The target was a putative anti-sigma regulatory factor, a serine/threonine protein kinase from Desulfovibrionaceae. Its binding site consisted mainly of β-strands, with contributions from helical and loop residues, and presented a mixture of aliphatic, polar and charged side chains.

The target sequence was: MARVVRRTFTLRNSLQELDTLREHLEAFASECGLTPRSLFELNLILDELLTNVITYGFPGGGDHVILMDLGLDDDTMHVVMADDGEPFDPRQAPEPEMDGPLESRSIGGLGIHLVKSLVQEIDYQRAGGRNVLKLTKRMQRT

The binder was a nanobody with the starting sequence: QVQLQESGGGLVQAGGSLRLSCAASGSITIHNAMGWYRQAPGKQREFVAISADISINYAGSVKGRFTISRDNAKNTVYLQMNSLEPEDTAVYYCNVPDVLNGYWGQGTQVTVSA

Folding the sequences together gives this model.
């Protein structure tokens, strides 16, 4: 029996929200029965994308909101991340520092290459005054 | 399609209160976030408050003074605005961020006199 599980939440434009994201993902994974590996990969993907949005998407500062919409339809996760910032595609963030010491890499500094290797599709558009990023990922349930 | 209709704006003295309402019609569910932005003359539209499925967020400038609430049976979101200041004067817009496109109301004017 296919069951659709959907959750929508918002995050502030602050890196402290990475902790809030993790908590929401853990709750979602528990509700859906996702394997630890699927949860880990999802968190890795979204940490990288959210970090890019927060770091580069709001150059003017101020209070902004980032919408997260999670939907699991059968074994396919659909994620929408949308923000009210200036036009910015998180897939085009500056590359992590490649020539520095390994210990100098940033939080989430796995780069968009890793994100693309873990998802089935990832697309960006600017619509309605918002940045909208959508992705799909095959998930495993216990 | 979603259509949004704001109401409840008006003129009020500083320190006063107003309650804004926004009724949504069309294809909207409890999973859609609903919230408020505002635009003062000569300024960019700014975030005020949003109520999502499992979260509520406020802009720092209104936290503690404004309260967002939602009646899912009526597809209506409310903004209770207390301790109003002249700096709160703006057109307030209802917003439903959607996965593809956001929906906006036409706005309701709030004017706070000194």
């Amino acid at each position: 029996m296919a069951r659709v599980v959907r959750r929508t939440f918002t995050l502030r434009n602050s890196l402290q929200e990475l902790d809030t994201l993790r908590e929401h993902l853990e709750a979602f994974a528990s509700e859906c029965g996702l394997t630890p590996r699927s949860l880990f990969e999802l968190n890795l993907i979204l940490d990288e994308l959210l970090t890019n949005v927060i770091t580069y998407g709001f150059p003017g500062g101020g209070d902004h909101v980032i919408l997260m919409d999670l939907g699991l339809d059968d074994d396919t996760m659909h994620v929408v991340m949308a923000d009210d910032g200036e036009p910015f595609d998180p897939r085009q963030a500056p590359e992590p520092e490649m020539d520095g010491p390994l210990e100098s890499r940033s939080i989430g500094g796995l780069g968009i290459h890793l994100v693309k290797s873990l998802v089935q599709e990832i697309d960006y558009q600017r619509a309605g005054g918002r940045n909208v990023l959508k992705l799909t990922k095959r998930m495993q349930r216990t | 399609q979603v259509q949004l209709q704001e109401s409840g704006g008006g003129l009020v003295q500083a320190g006063g209160s107003l309650r804004l309402s926004c009724a949504a019609s069309g294809s909207i569910t409890i999973h859609n976030a609903m919230g408020w932005y505002r635009q003062a003359p000569g300024k960019q539209r700014e975030f005020v408050a949003i109520s999502a499925d499992i979260s509520i967020n406020y802009a720092g400038s209104v936290k503690g003074r404004f309260t967002i609430s939602r009646d899912n049976a009526k597809n209506t979101v409310y903004l209770q605005m207390n301790s109003l200041e002249p700096e709160d004067t703006a057109v307030y817009y209802c917003n439903v961020p959607d996965v593809l496109n956001g929906y906006w109301g036409q706005g309701t004017q709030v004017t706070v006199s000194a």

All structures were predicted, and every binding outcome was computed from the modelled interface rather than measured. Numbering is sequential along each chain and follows no antibody scheme.

In the starting model, the binder's second complementarity-determining region (CDR2) ran along target Thr8, Phe9 and Thr10. CDR1 met target Arg6 and Thr8, CDR3 reached target Leu67, Asp69, Val80 and Arg130, and the framework contacted target Asp63, Val65 and Asp84. A script chose the substitutions, all in the binder, and each mutant was built from and compared with the parent sequence, meaning the best design up to that point.

Predicted binding deteriorated after Ala52→Glu in CDR2, and the substitution was dropped. Alanine had rested against target Phe9. Glutamate kept that contact and added hydrogen bonds to target Thr10, but the binder shifted, gaining some interactions while losing framework contacts with target Asp63 and Asp84. The longer side chain may have fitted only by displacing the rest of the interface.

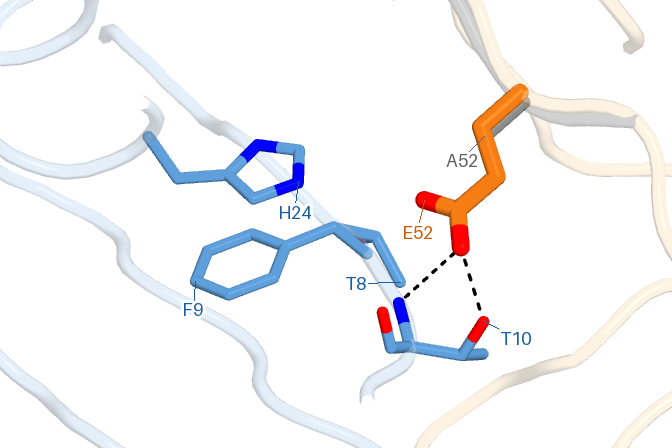
Ala52→Glu is shown with target Thr8, Phe9, Thr10 and His24, with the old side chain gray, the new one orange and target residues blue. Here and below, any dashes link polar atoms that lie close in one sampled model; the description keeps to bonds found in a majority of the models.

His31→Phe/Val99→Pro was flagged as a possible gain in predicted affinity and became the parent sequence. In CDR1, histidine had lain against target Arg6, whereas phenylalanine reached target Leu67, Asp69, Val80 and Ala82 and preserved the backbone hydrogen bond to Thr8. In CDR3, proline exchanged valine's contacts with target Asp69 and Val80 for one with Val132. Covering a largely aliphatic patch with an aromatic ring plausibly helped, as might stiffening CDR3, but the contributions could not be separated.

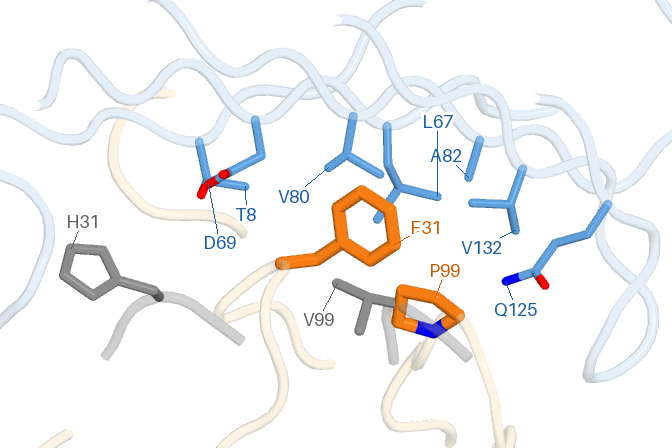
His31→Phe/Val99→Pro is shown with target Leu67, Asp69, Val80, Ala82 and Val132.

Were the binder to carry Ala52→Ser/Leu100→Asn, its affinity was expected to fall sharply. Binder Ala52 had contacted target Thr8 and Phe9, while Leu100 in CDR3 only grazed target Gln125, Ala127 and Gly128. Both replacements added polarity, but the mutant could not be placed reliably, leaving the cause unresolved.

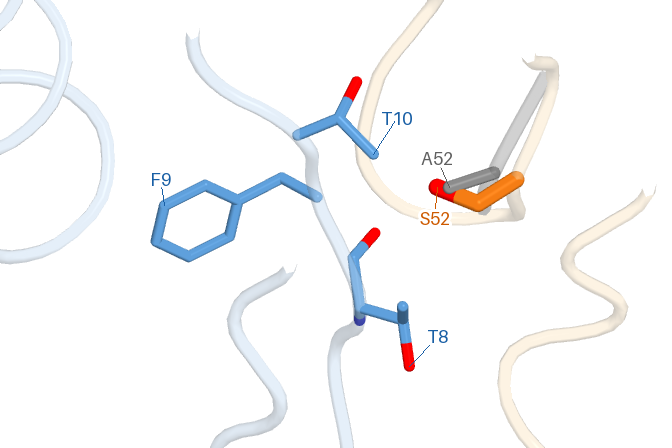
Ala52→Ser is overlaid on the parent pose beside target Thr8, Phe9 and Thr10.

The CDR2 mutant Asp53→Asn/Ile54→Val was a predicted regression from the parent sequence. Asparagine still touched target Thr8 but lacked aspartate's hydrogen bonds to its backbone. The shorter valine kept the main-chain pairing with target Thr8 and the contact with Phe9, while trading His24 for Arg7. Which change mattered was unclear.

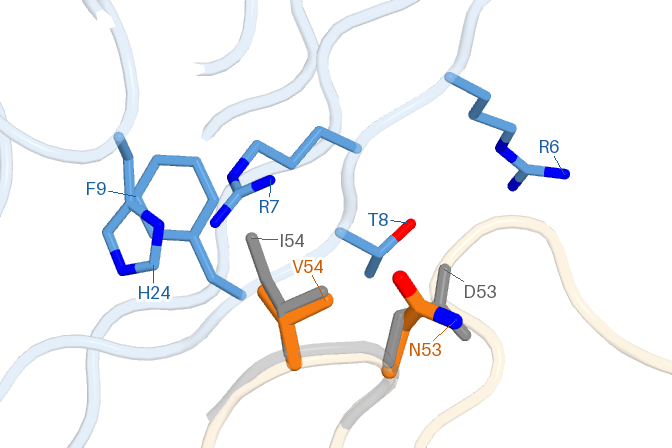
Asp53→Asn/Ile54→Val is shown with target Arg7, Thr8, Phe9 and His24.

With Phe31→Tyr/Leu100→Ile, the modelled hold on the target loosened greatly. Isoleucine remained as peripheral as leucine, but tyrosine lost the contacts with target Leu67, Val80 and Ala82 and the hydrogen bond to Thr8, retaining only Asp69. A hydroxyl group is costly to bury among aliphatic side chains, which may explain the ring's withdrawal, although the tyrosine was not tested alone.

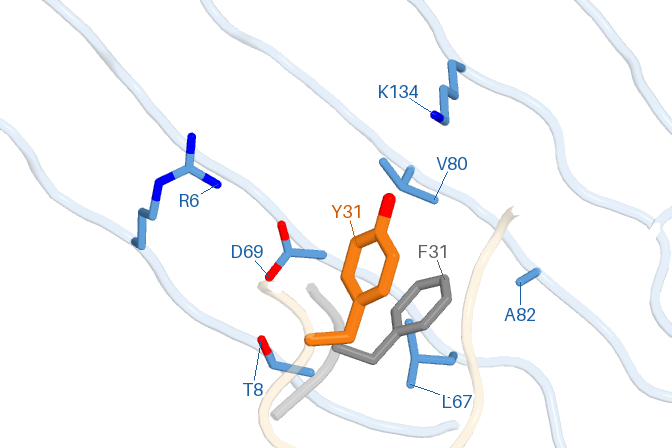
Phe31→Tyr is shown with target Thr8, Leu67, Asp69, Val80 and Ala82.

The computed effect of Pro97→Arg/Gly102→Ser, both in CDR3, was strongly detrimental. Proline had sat against target Leu67 and Arg130, and glycine had just reached target Gly128. Repulsion between the new arginine and target Arg130 was conceivable, but no dependable pose emerged to support the idea.

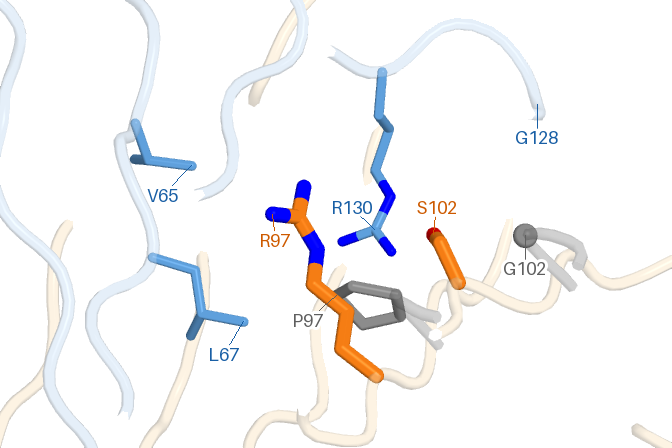
Pro97→Arg/Gly102→Ser is shown with target Val65, Leu67, Gly128 and Arg130.

Predicted binding deteriorated severely after Gly102→Arg alone. A flexible residue at the edge of the interface, near target Gly128, became long and positively charged, and the model no longer settled on a binding mode. This version of CDR3 apparently could not accommodate the change, for reasons the contacts did not reveal.

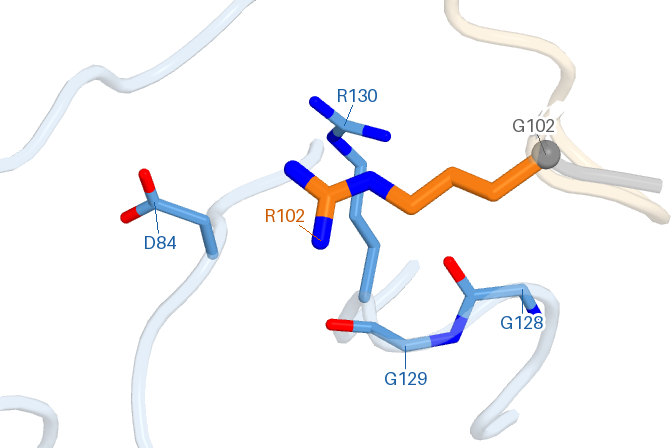
Gly102→Arg is overlaid on the parent pose beside target Asp84, Gly128, Gly129 and Arg130.

For Phe31→Tyr/Asn32→Tyr in CDR1, the prediction flagged a possible large loss of affinity. Binder Tyr32 lay against target Arg6 and Thr8, where asparagine had only brushed Thr8, but binder Tyr31 made no consistent contact. Both mutants containing Tyr31 had thus vacated the aliphatic patch, suggesting that tyrosine was a poor stand-in for phenylalanine there.

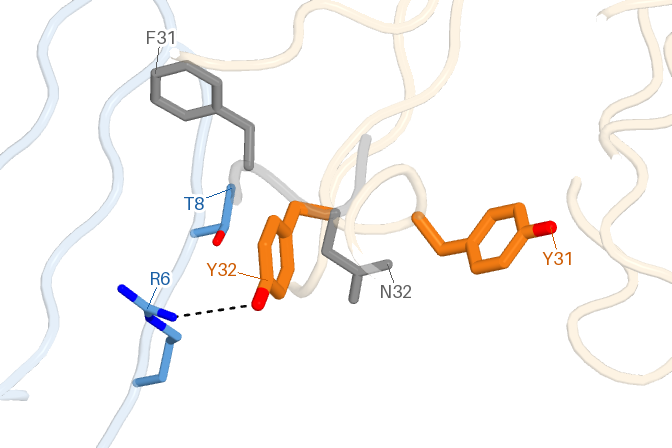
Phe31→Tyr/Asn32→Tyr is shown with target Arg6 and Thr8.

In a binder carrying Ile56→Val, affinity was expected to fall. Neither residue at this CDR2 position made lasting contact with the target, so the interface offered no explanation. Removing a methyl group may have altered the packing that supported the loop.

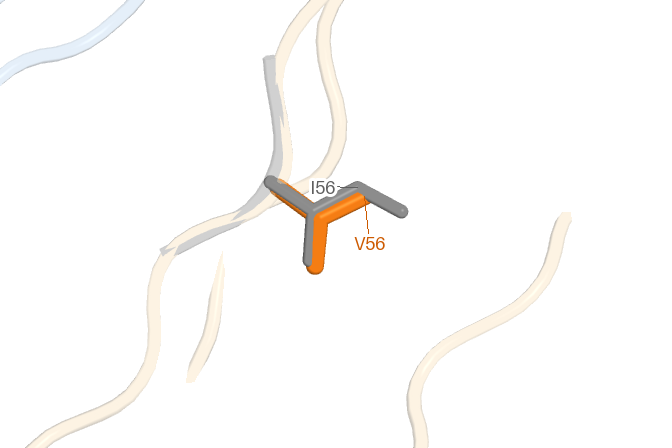
Ile56→Val is shown with no target residue close enough to be drawn.

Asp53→Pro/Ile54→Val registered essentially no predicted change from the parent sequence, which was retained. Proline touched target Thr8 and valine touched target Arg7 and Phe9, but neither hydrogen-bonded to the Thr8 backbone. Those bonds therefore seemed dispensable in this setting. Since the same valine had fared worse beside asparagine, proline may have compensated by restraining CDR2.

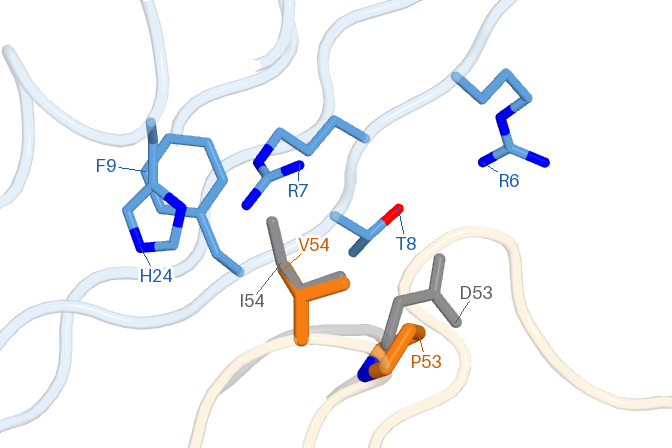
Asp53→Pro/Ile54→Val is shown with target Arg7, Thr8, Phe9 and His24.

With Ile30→Tyr in CDR1, the modelled hold was about unchanged, and the substitution was not kept. The backbone hydrogen bond to target Arg6 persisted, and the ring added contacts with target Asp69 and Val80. Binder Ile54 meanwhile lost contact with target Phe9, perhaps offsetting the addition.

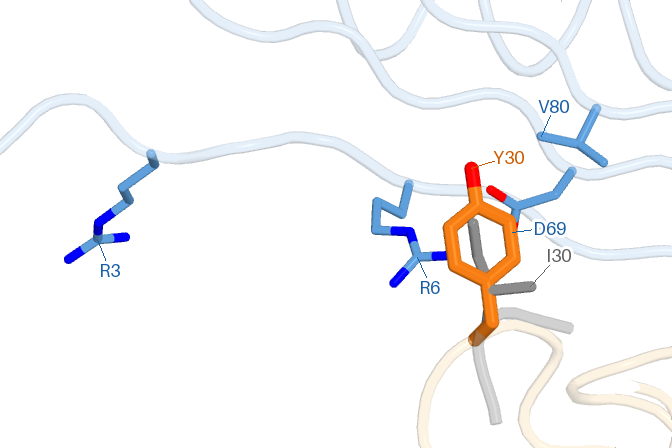
Ile30→Tyr is shown with target Arg3, Arg6, Asp69 and Val80.

The effect of Phe31→Glu on predicted binding was highly detrimental. Glutamate kept the backbone hydrogen bond to target Thr8 and formed a salt bridge with Arg6, but abandoned Leu67, Asp69, Val80 and Ala82. Binder Asp53 also lost a hydrogen bond to target Thr8. In this parent sequence, an ion pair apparently could not replace the ring's nonpolar packing.

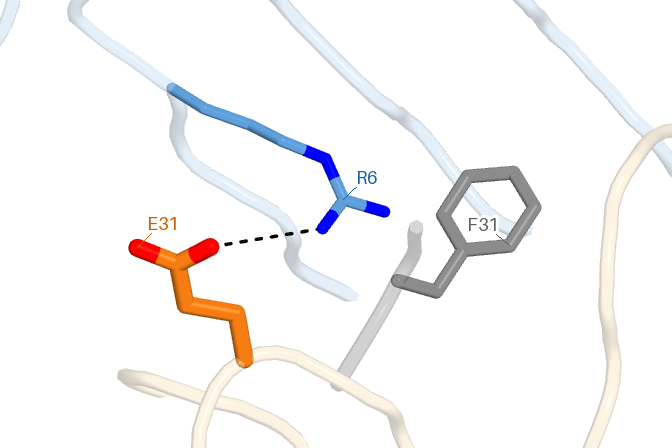
Phe31→Glu is shown with target Arg6.

Predicted binding improved after Pro97→Glu, and this mutant became the parent sequence. Proline's packing against target Leu67 and Arg130 gave way to a salt bridge with Arg130, while binder Pro99 gained a backbone hydrogen bond to that arginine and a contact with target Asp69. Binder Phe31 moved from the aliphatic patch to target Arg6. Closer engagement of Arg130 by CDR3 seemingly outweighed the lost packing.

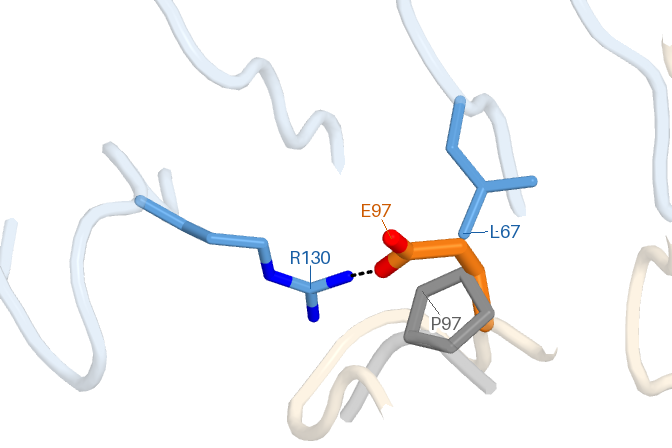
Pro97→Glu is shown with target Leu67 and Arg130.

Leu100→Tyr/Gly102→Arg was flagged as a possible gain in computed affinity, and both substitutions were carried forward. Two marginal CDR3 positions now joined the interface. Tyrosine lay against target Val80, Val132 and Lys134, whose hydrocarbon portions suit a broad ring. Arginine formed a salt bridge with target Asp84 and rested against target Arg130 despite their like charges. Because Gly102→Arg alone had been so damaging, its acceptance probably depended on the changes at binder position 97, position 100 or both.

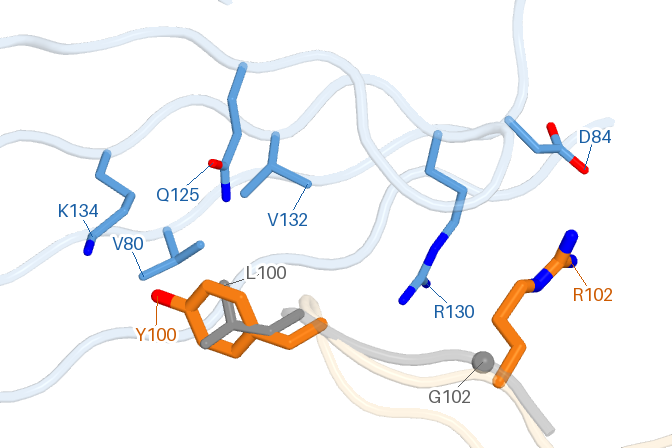
Leu100→Tyr/Gly102→Arg is shown with target Val80, Asp84, Arg130, Val132 and Lys134.

Were the binder to carry Asp53→Glu/Tyr100→Lys, its affinity was predicted to fall steeply. Aspartate had hydrogen-bonded to the backbone of target Thr8, and tyrosine had covered target Val80, Val132 and Lys134. Lengthening the acid or replacing the ring with a positive charge near Lys134 could each have been responsible, but the mutant's placement was too uncertain to tell.

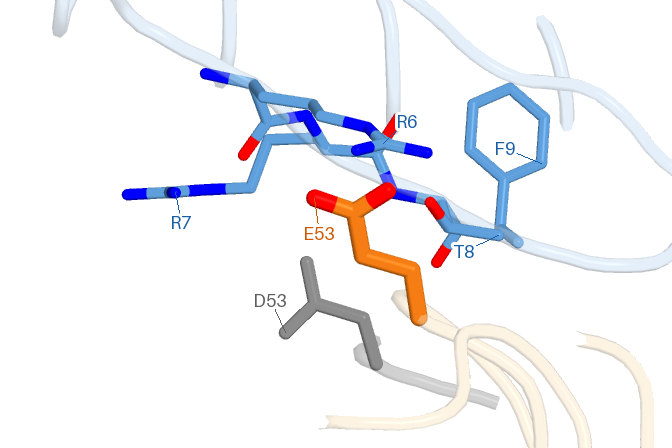
Asp53→Glu is overlaid on the parent pose beside target Arg6, Arg7, Thr8 and Phe9.

Ile50→Pro/Pro99→Phe represented a large predicted regression from the parent sequence and yielded no trustworthy complex. Binder Ile50 in CDR2 had contacted target Thr10 and Val65, while binder Pro99 had fitted against target Leu67 and Val80 and hydrogen-bonded to Arg130. The new proline may have disturbed the binder's strand, or the bulky phenylalanine may have reshaped CDR3.

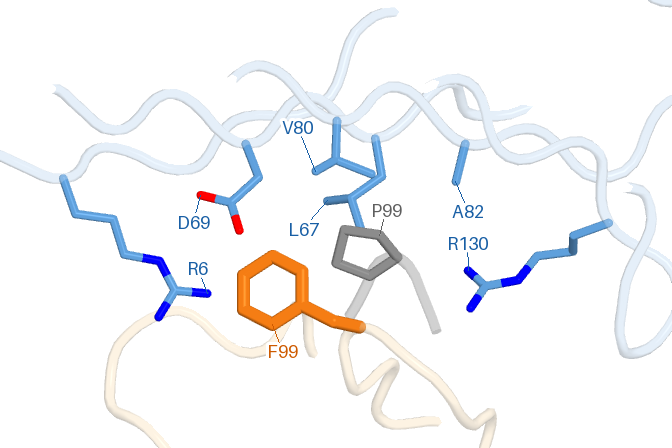
Pro99→Phe is overlaid on the parent pose beside target Leu67, Asp69, Val80 and Arg130.

With Phe31→His/Glu97→Met, the predicted hold stayed much the same, and the parent sequence stood. Histidine retained the contact with target Arg6 and added a hydrogen bond to Thr8, whereas methionine lost the salt bridge and only skimmed target Val65 and Arg130. Binder Arg102 exchanged its salt bridge with target Asp84 for a hydrogen bond to the backbone of target Gly128. The new hydrogen bonds may have compensated, and neither salt bridge appeared indispensable.

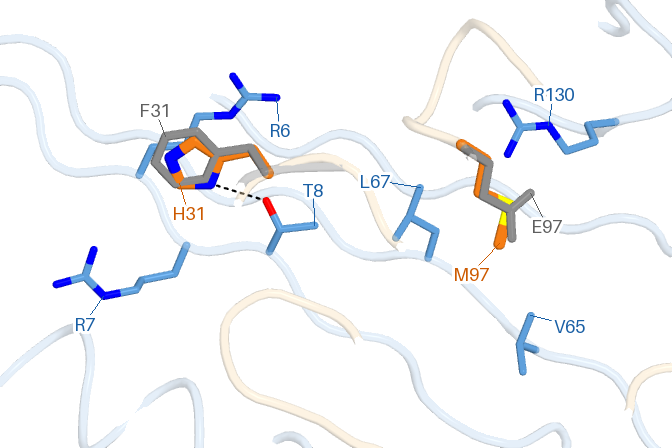
Phe31→His/Glu97→Met is shown with target Arg6, Thr8, Val65 and Arg130.

The best design overall carried His31→Phe/Pro97→Glu/Val99→Pro/Leu100→Tyr/Gly102→Arg. Its interface was modelled with confidence, and its predicted binding was far better than that of the starting nanobody.

Its sequence was: QVQLQESGGGLVQAGGSLRLSCAASGSITIFNAMGWYRQAPGKQREFVAISADISINYAGSVKGRFTISRDNAKNTVYLQMNSLEPEDTAVYYCNVEDPYNRYWGQGTQVTVSA

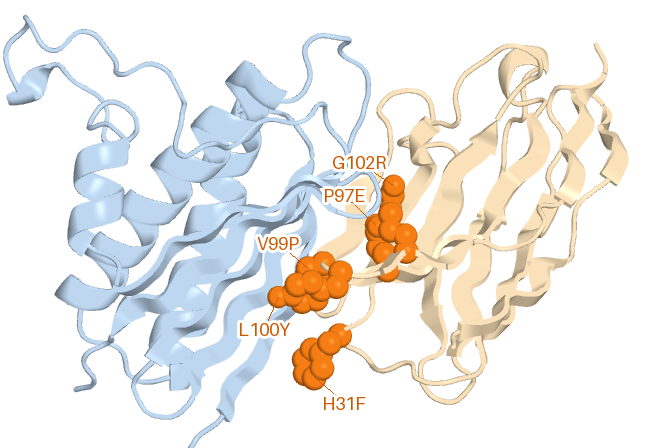
The final complex is shown with the target pale blue, the binder pale orange and the side chains that differ from the start as orange spheres.

Taken together, the predictions favored a binder whose CDR2 lay along target Thr8 to Thr10, supported by framework contacts around target Asp63 and Val65. The best design kept a small Ala52, aliphatic Ile50, Ile54 and Ile56, and hydrogen-bonding Asp53, Ser55 and Asn57. No mutant altering this loop improved predicted binding, and even trimming the noncontacting Ile56 was unfavorable. At binder position 31, phenylalanine was retained, histidine was tolerated alongside Met97, and glutamate and both tyrosine-containing mutants fared badly.

In CDR3, the predictions favored an acid at position 97 facing target Arg130, backbone hydrogen bonds to that arginine from binder positions 98, 99 and 101, and a compact proline at 99 against target Leu67 and Val80. They also favored an aromatic ring at binder position 100, over target Val80, Val132 and Lys134, together with an arginine at 102 directed toward target Asp84. They disfavored introducing that arginine without the accompanying loop changes, as well as the mutants with basic residues at binder positions 97 or 100, although those charges were never tested alone.